The target is an AraC effector-binding domain-containing protein from Pseudomonas.

Target sequence: MDEQKRVEVAEPRFEHGHFLLIAGFRGRFTQDSAKDIPTLWEKFLPHLGKIPGQKNEVTYGVCSNFDGKGGFDYIAGVEISKLDDLDQKVYQWVEVLPRQYAVFEHQGPLDQLPQTLQYIYKTWLPTSHYVELNAPELERYSADFNPRLHTGKLEICVPVDSKKA

Starting minibinder: RRLSDREFYAIIRLIDLLYYEVVEDDPDDDEIIDLWNDFIDEVIEIFDRAFEDDDVDPDDAFDELFDAIFGFLDRVRRLRR

Backbone model:
């Protein structure tokens, strides 16, 4: 694979991610049902700003528990401070442990997002000194993210570790 | 290698986001709707081949999906000029 033309896609930034407690609506998805994730967001968005303990209006899509057979968990939610006040009959939650992320940022219109995703999987991961961890991947949406208004930003946070020498 | 769950997930989420930016931005434009429907038909065909035919190379299927996405975006840009 020749990636000589990848100059147009920004290199990732690295973060040491802190513990996150994400509350919202969670489901189990397969290759056949992953198209139903937008329905989960439709269910979640009316609750934004109303979830007990919600820290801010940054929203997360958290994809985790990949089984290698096409299955994974997905939650649409927000960070909360603690479980104590969460109505667990209404909301689900997930814990994201501290780890390093390669963070790929998108602002404005989504016309560069396909290039970013292609870069991550076809270029950056295969040729970098990092390996992707079997750990949650984050979609982090700024509070003002709106794809119709072309506002805010989306960050793809890929869990990584350095390759061992 | 296999098309990973994460790669597949990323494609689906990308398509969902593109719908909001492209189709819902101009929901009464029949030409945009036709382009979208043709694009989705292409994506479905690629997925069906990749999951039904053991001979399909997953790297080729992933490349075909991105070719479809970039081709769709090119057609939208030409229409809006």
């Amino acid at each position: 694979m020749d990636e000589q033309k990848r100059v147009e896609v920004a290199e990732p930034r690295f973060e040491h991610g802190h513990f996150l407690l994400i509350a919202g609506f969670r489901g189990r998805f397969t290759q056949d049902s992953a198209k139903d994730i937008p329905t989960l967001w439709e269910k979640f968005l009316p609750h934004l700003g109303k979830i007990p303990g919600q820290k801010n209006e940054v929203t997360y899509g958290v994809c985790s528990n990949f089984d290698g057979k096409g299955g994974f968990d997905y939650i649409a939610g927000v960070e909360i401070s603690k479980l104590d006040d969460l109505d667990q009959k209404v909301y689900q939650w997930v814990e994201v442990l501290p780890r390093q992320y390669a963070v790929f940022e998108h602002q404005g219109p989504l016309d560069q997002l396909p290039q970013t995703l292609q870069y991550i999987y076809k270029t950056w991961l295969p040729t970098s000194h990092y390996v992707e961890l079997n750990a949650p991947e984050l979609e982090r949406y700024s509070a003002d993210f709106n794809p119709r208004l072309h506002t805010g930003k989306l960050e793809i946070c890929v869990p990584v570790d350095s390759k061992k020498a | 290698r296999r098309l990973s769950d994460r790669e597949f997930y990323a494609i689906i989420r990308l398509i969902d986001l593109l719908y909001y930016e492209v189709v819902e931005d101009d929901p009464d434009d029949d030409e945009i709707i036709d382009l979208w429907n043709d694009f989705i038909d292409e994506v479905i065909e690629i997925f069906d081949r990749a999951f039904e035919d053991d001979d399909v190379d997953p790297d080729d299927a992933f490349d075909e999906l991105f070719d479809a996405i970039f081709g769709f975006l090119d057609r939208v840009r030409r229409l809006r000029r």

All the structures and binding outcomes here are model predictions, and none comes from a measurement.

We begin with a candidate carrying L17H in the binder's first helix and I40E in its second, a pair predicted to improve binding. L17 lies against the target's L110 and F145, whereas histidine meets L110 and L113 and hydrogen-bonds to Y141. Position 40 has no steady contact in either form. The new bond may help, but the replacements cannot be credited separately. Both go forward in the current lead.

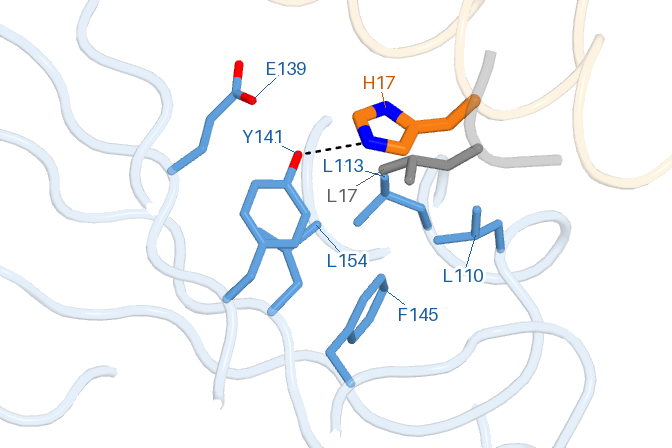
L17H near target L110, L113 and Y141, with the old side chain gray, the new one orange and target residues blue. Dashes in these pictures mark polar contacts in a single prediction; only those that persist from model to model count as bonds in the text.

Next is D16A in the first helix, which the calculation favors. Aspartate rests on the target's P38; alanine, in a shifted pose, sits against A34 and I37. A small nonpolar group probably suits this patch better than a charge. The binder's D5 also moves away from the like-charged target D67. This candidate becomes the current lead.

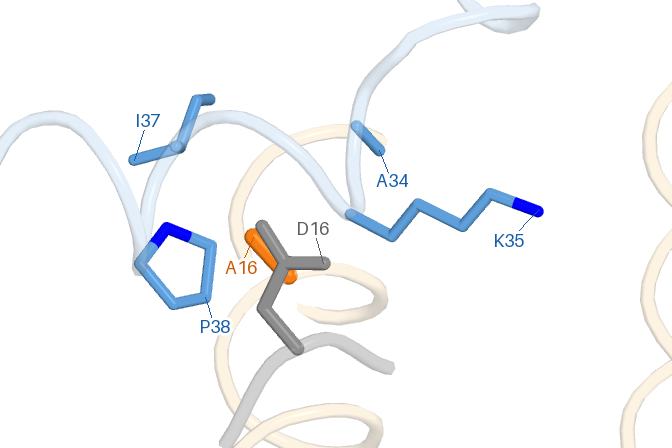
D16A beside target A34, I37 and P38.

Combining Y20W in the first helix with F47L in the second ranks lower. Tryptophan retains tyrosine's contacts with target P38, P147 and R148 but loses L110, while leucine still reaches target Q31. This candidate cannot tell us which replacement is responsible, and neither is kept.

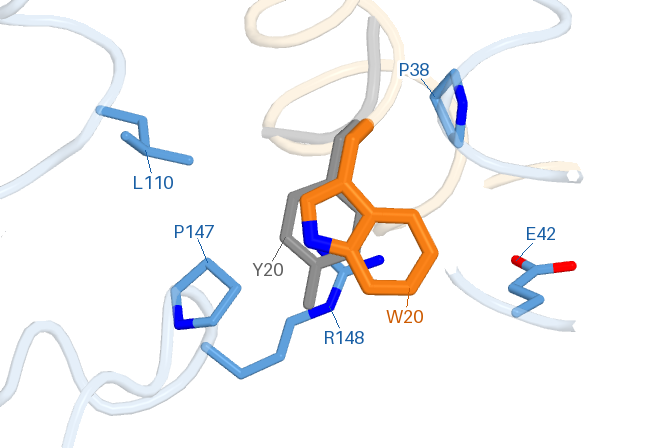
Y20W among target P38, L110, P147 and R148.

E7D and L18E, both in the first helix, are together predicted to be highly damaging. Residue 7 stays on the target's Y121 but now lies near the like-charged E132. Residue 18 leaves target D111 and only grazes L110 and P114, and the binder's H17 loses its hydrogen bond. Charge repulsion or an acid beside nonpolar residues could be to blame.

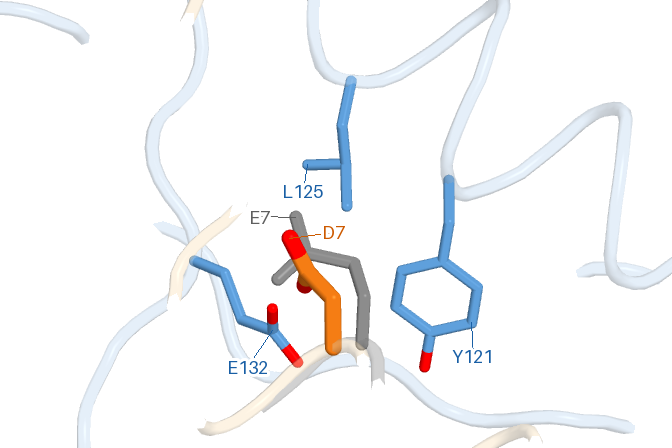
E7D near target Y121 and E132.

With R1M, at the binder's N-terminus, predicted binding is essentially unchanged. Arginine touches target P126, and methionine finds no lasting partner, so that contact seems dispensable. The current lead stays.

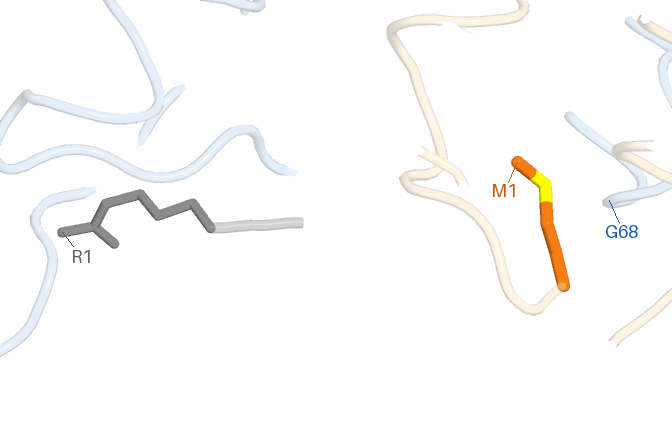
R1M near target G68, with the old binder laid onto the new pose.

The first-helix replacement E21A is predicted to strengthen binding. Glutamate contacts the target's L110 and forms a salt bridge with R148, but also sits close to the acidic D111. Alanine merely brushes L110 and D111, and the binder's L18 gains contact with target P114. Relief from repulsion may outweigh the lost salt bridge. E21A joins the current lead.

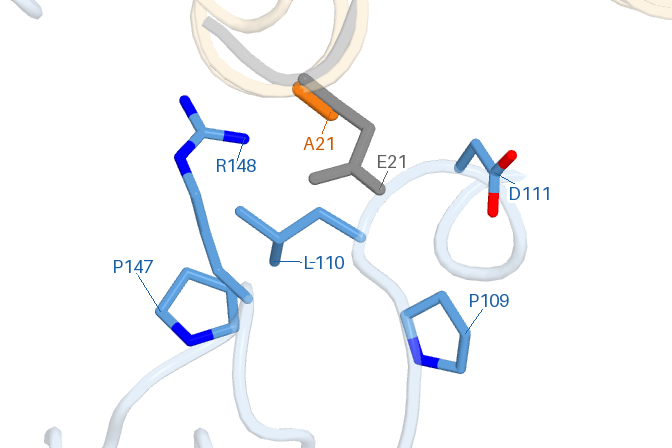
E21A near target L110, D111 and R148.

The calculation disfavors I12L, in the same helix. Isoleucine fits among target T30, Q31, A34 and F72; leucine trades T30 and A34 for G70. The binder's A16 and F51 lose contacts too. Since these side chains are isomers, the position of the branch likely matters.

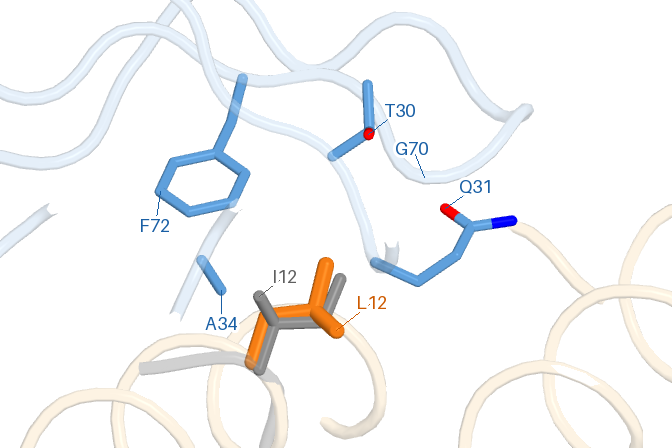
I12L among target T30, Q31, A34, G70 and F72.

Y19I, further along that helix, is predicted to impair binding severely. Tyrosine lies against target K35, and isoleucine reaches both K35 and P38, so local contacts do not explain the drop. Losses at the binder's Y9, A16 and L18 suggest a wider disturbance.

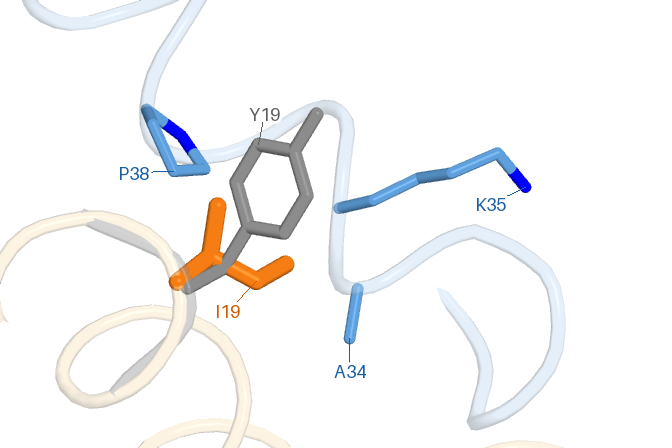
Y19I beside target K35 and P38.

A candidate with L14S, in the middle of the first helix, ranks far lower. Leucine covers the target's L113, P114 and L117, while serine reaches only P114. A short polar side chain presumably leaves this hydrophobic patch poorly filled.

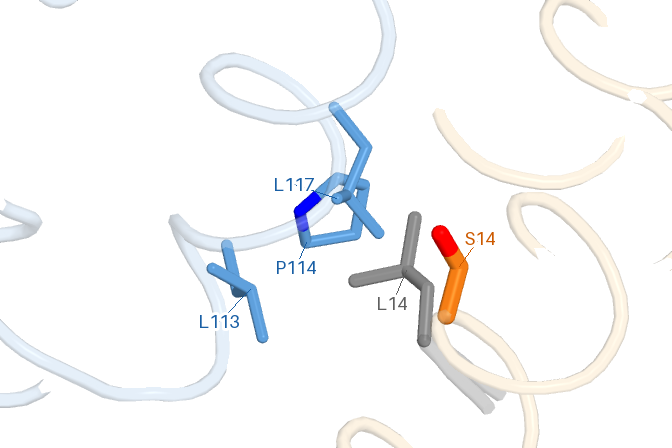
L14S facing target L113, P114 and L117.

Pairing R6K with I12L, both on the first helix, is predicted to weaken binding. Lysine gives up arginine's contacts with target N134 and E137, gaining a salt bridge to E132 and hydrogen bonds to the backbone of L133 and A135. Leucine again loses target T30 and A34. Because I12L is disfavored alone, the effect of R6K remains unclear.

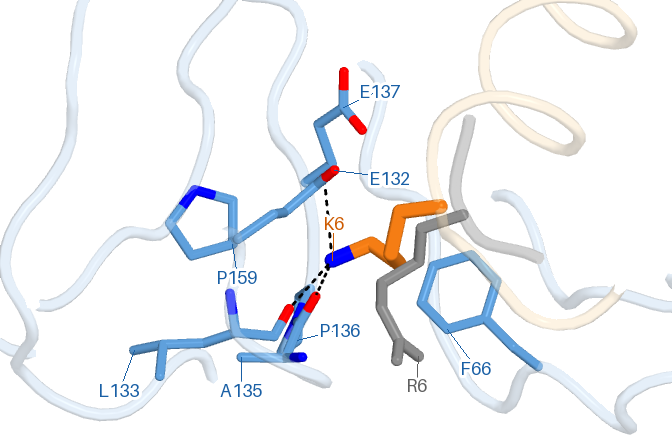
R6K near target F66, E132, L133, A135 and E137.

V22I, late in the first helix, is predicted to be tolerated, with no clear gain. Valine has no steady contact, and isoleucine only skims target D111, as befits a peripheral position. The current lead keeps valine.

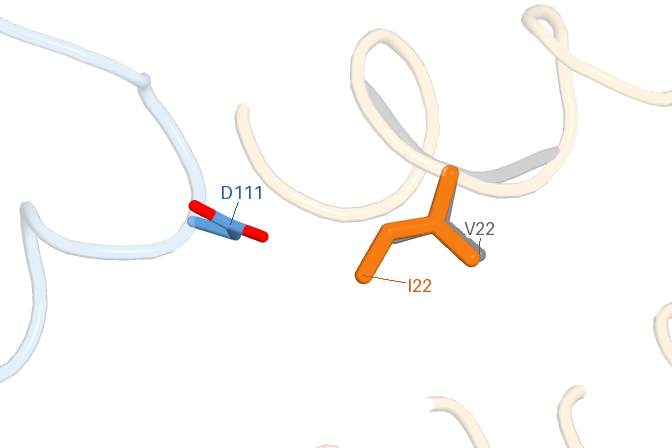
V22I near target D111.

In the third helix, P58G ranks lower. Neither residue makes steady contact with the target, yet the binder's Y9 loses hydrogen bonds to target D67 and K69. Flexible glycine might loosen the helical bundle, though the contacts cannot establish that.

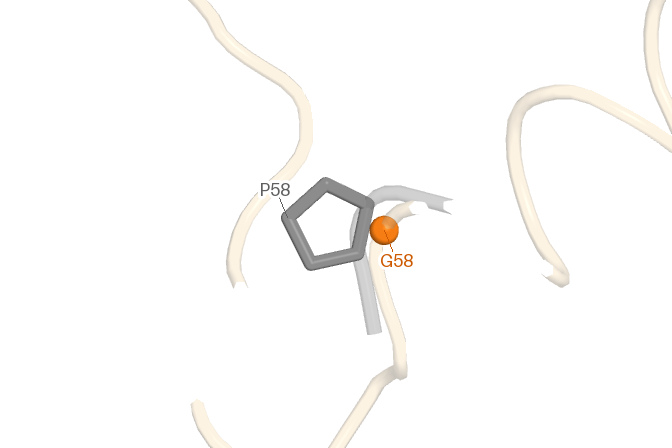
P58G, with no target residue close enough to be drawn.

On its own, F47L is disfavored by the calculation. Phenylalanine leans on target Q31, which leucine now scarcely reaches, and the binder's F51 also loses Q31. The larger ring seems to support this edge of the interface. F47L may therefore have contributed to the earlier result with Y20W.

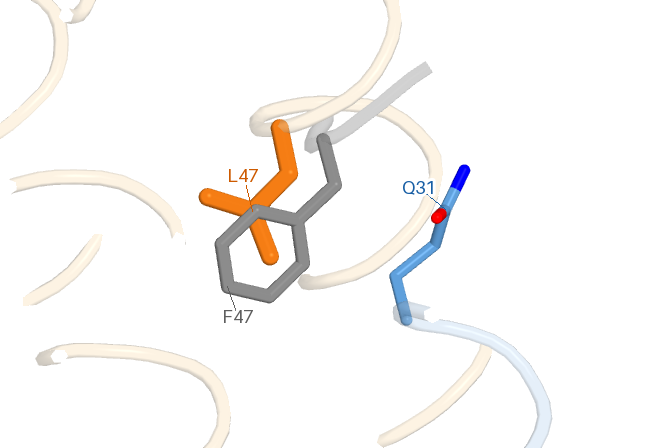
F47L beside target Q31.

Back in the first helix, Y9L is predicted to impair binding. Tyrosine nestles against target F66, G70, G71 and F72, hydrogen-bonding to D67 and to the loop backbone from D67 to G71. Leucine keeps F66 and F72 and adds C63 and E137, but has no hydroxyl and loses those bonds. Hydrophobic contact alone appears insufficient here.

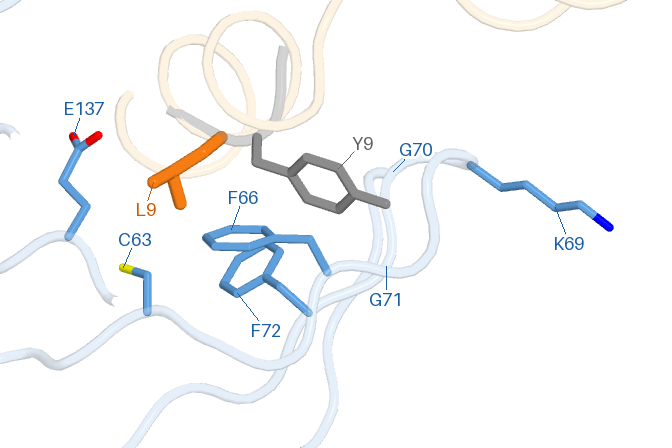
Y9L among target C63, F66, G70, G71 and F72.

For F51L, in the second helix, the prediction is weaker binding. Phenylalanine spans target Q31, G68, K69 and G70, whereas leucine makes only glancing contact with Q31, G68 and K69. A broad ring probably covers this loop better.

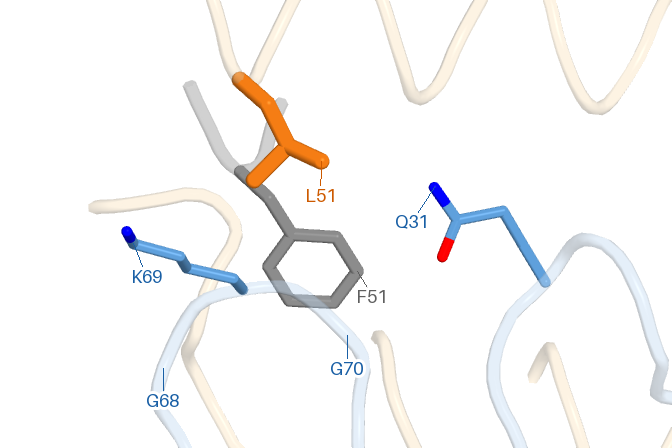
F51L near target Q31, G68, K69 and G70.

The best design overall carries L17H, I40E, D16A and E21A. It ranks far higher than the starting design, and its interface is predicted with confidence.

Final sequence: RRLSDREFYAIIRLIAHLYYAVVEDDPDDDEIIDLWNDFEDEVIEIFDRAFEDDDVDPDDAFDELFDAIFGFLDRVRRLRR

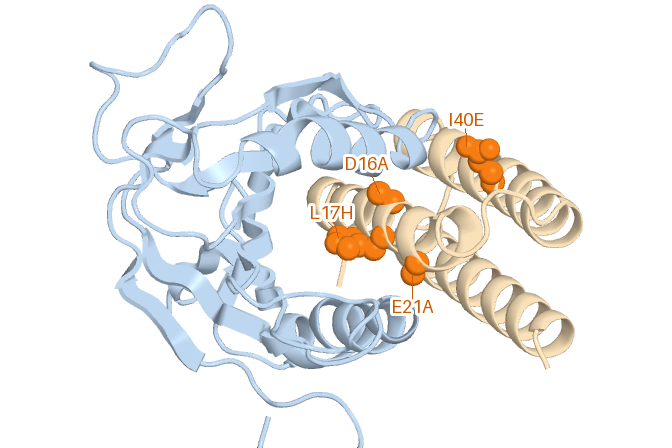
The whole final complex, with the target pale blue, the binder pale orange and the side chains that differ from the start as orange spheres.

So what does this target want? The predictions favor an interface centered on the binder's first helix: tyrosine at 9 to hydrogen-bond with the target's D67–G71 loop, isoleucine at 12 against T30, A34 and F72, and leucine at 14 on L113, P114 and L117. They prefer tyrosine to isoleucine at 19, and alanine to an acid at 16 and 21. Histidine at 17 bonds to target Y141 and glutamate at 40 ends up paired with target K35, although they are favored only as a pair.

Around that core, the calculation favors phenylalanine at 47 and 51, beside target Q31, and proline at 58. The binder's R13 forms salt bridges with target E137 and E139, and its F62, F66 and F70 line the target helix from P114 to K122, but none of these is tested by replacement. The predictions argue against shrinking the interface aromatics, putting a small polar residue on the hydrophobic patch, or placing acids near target D111.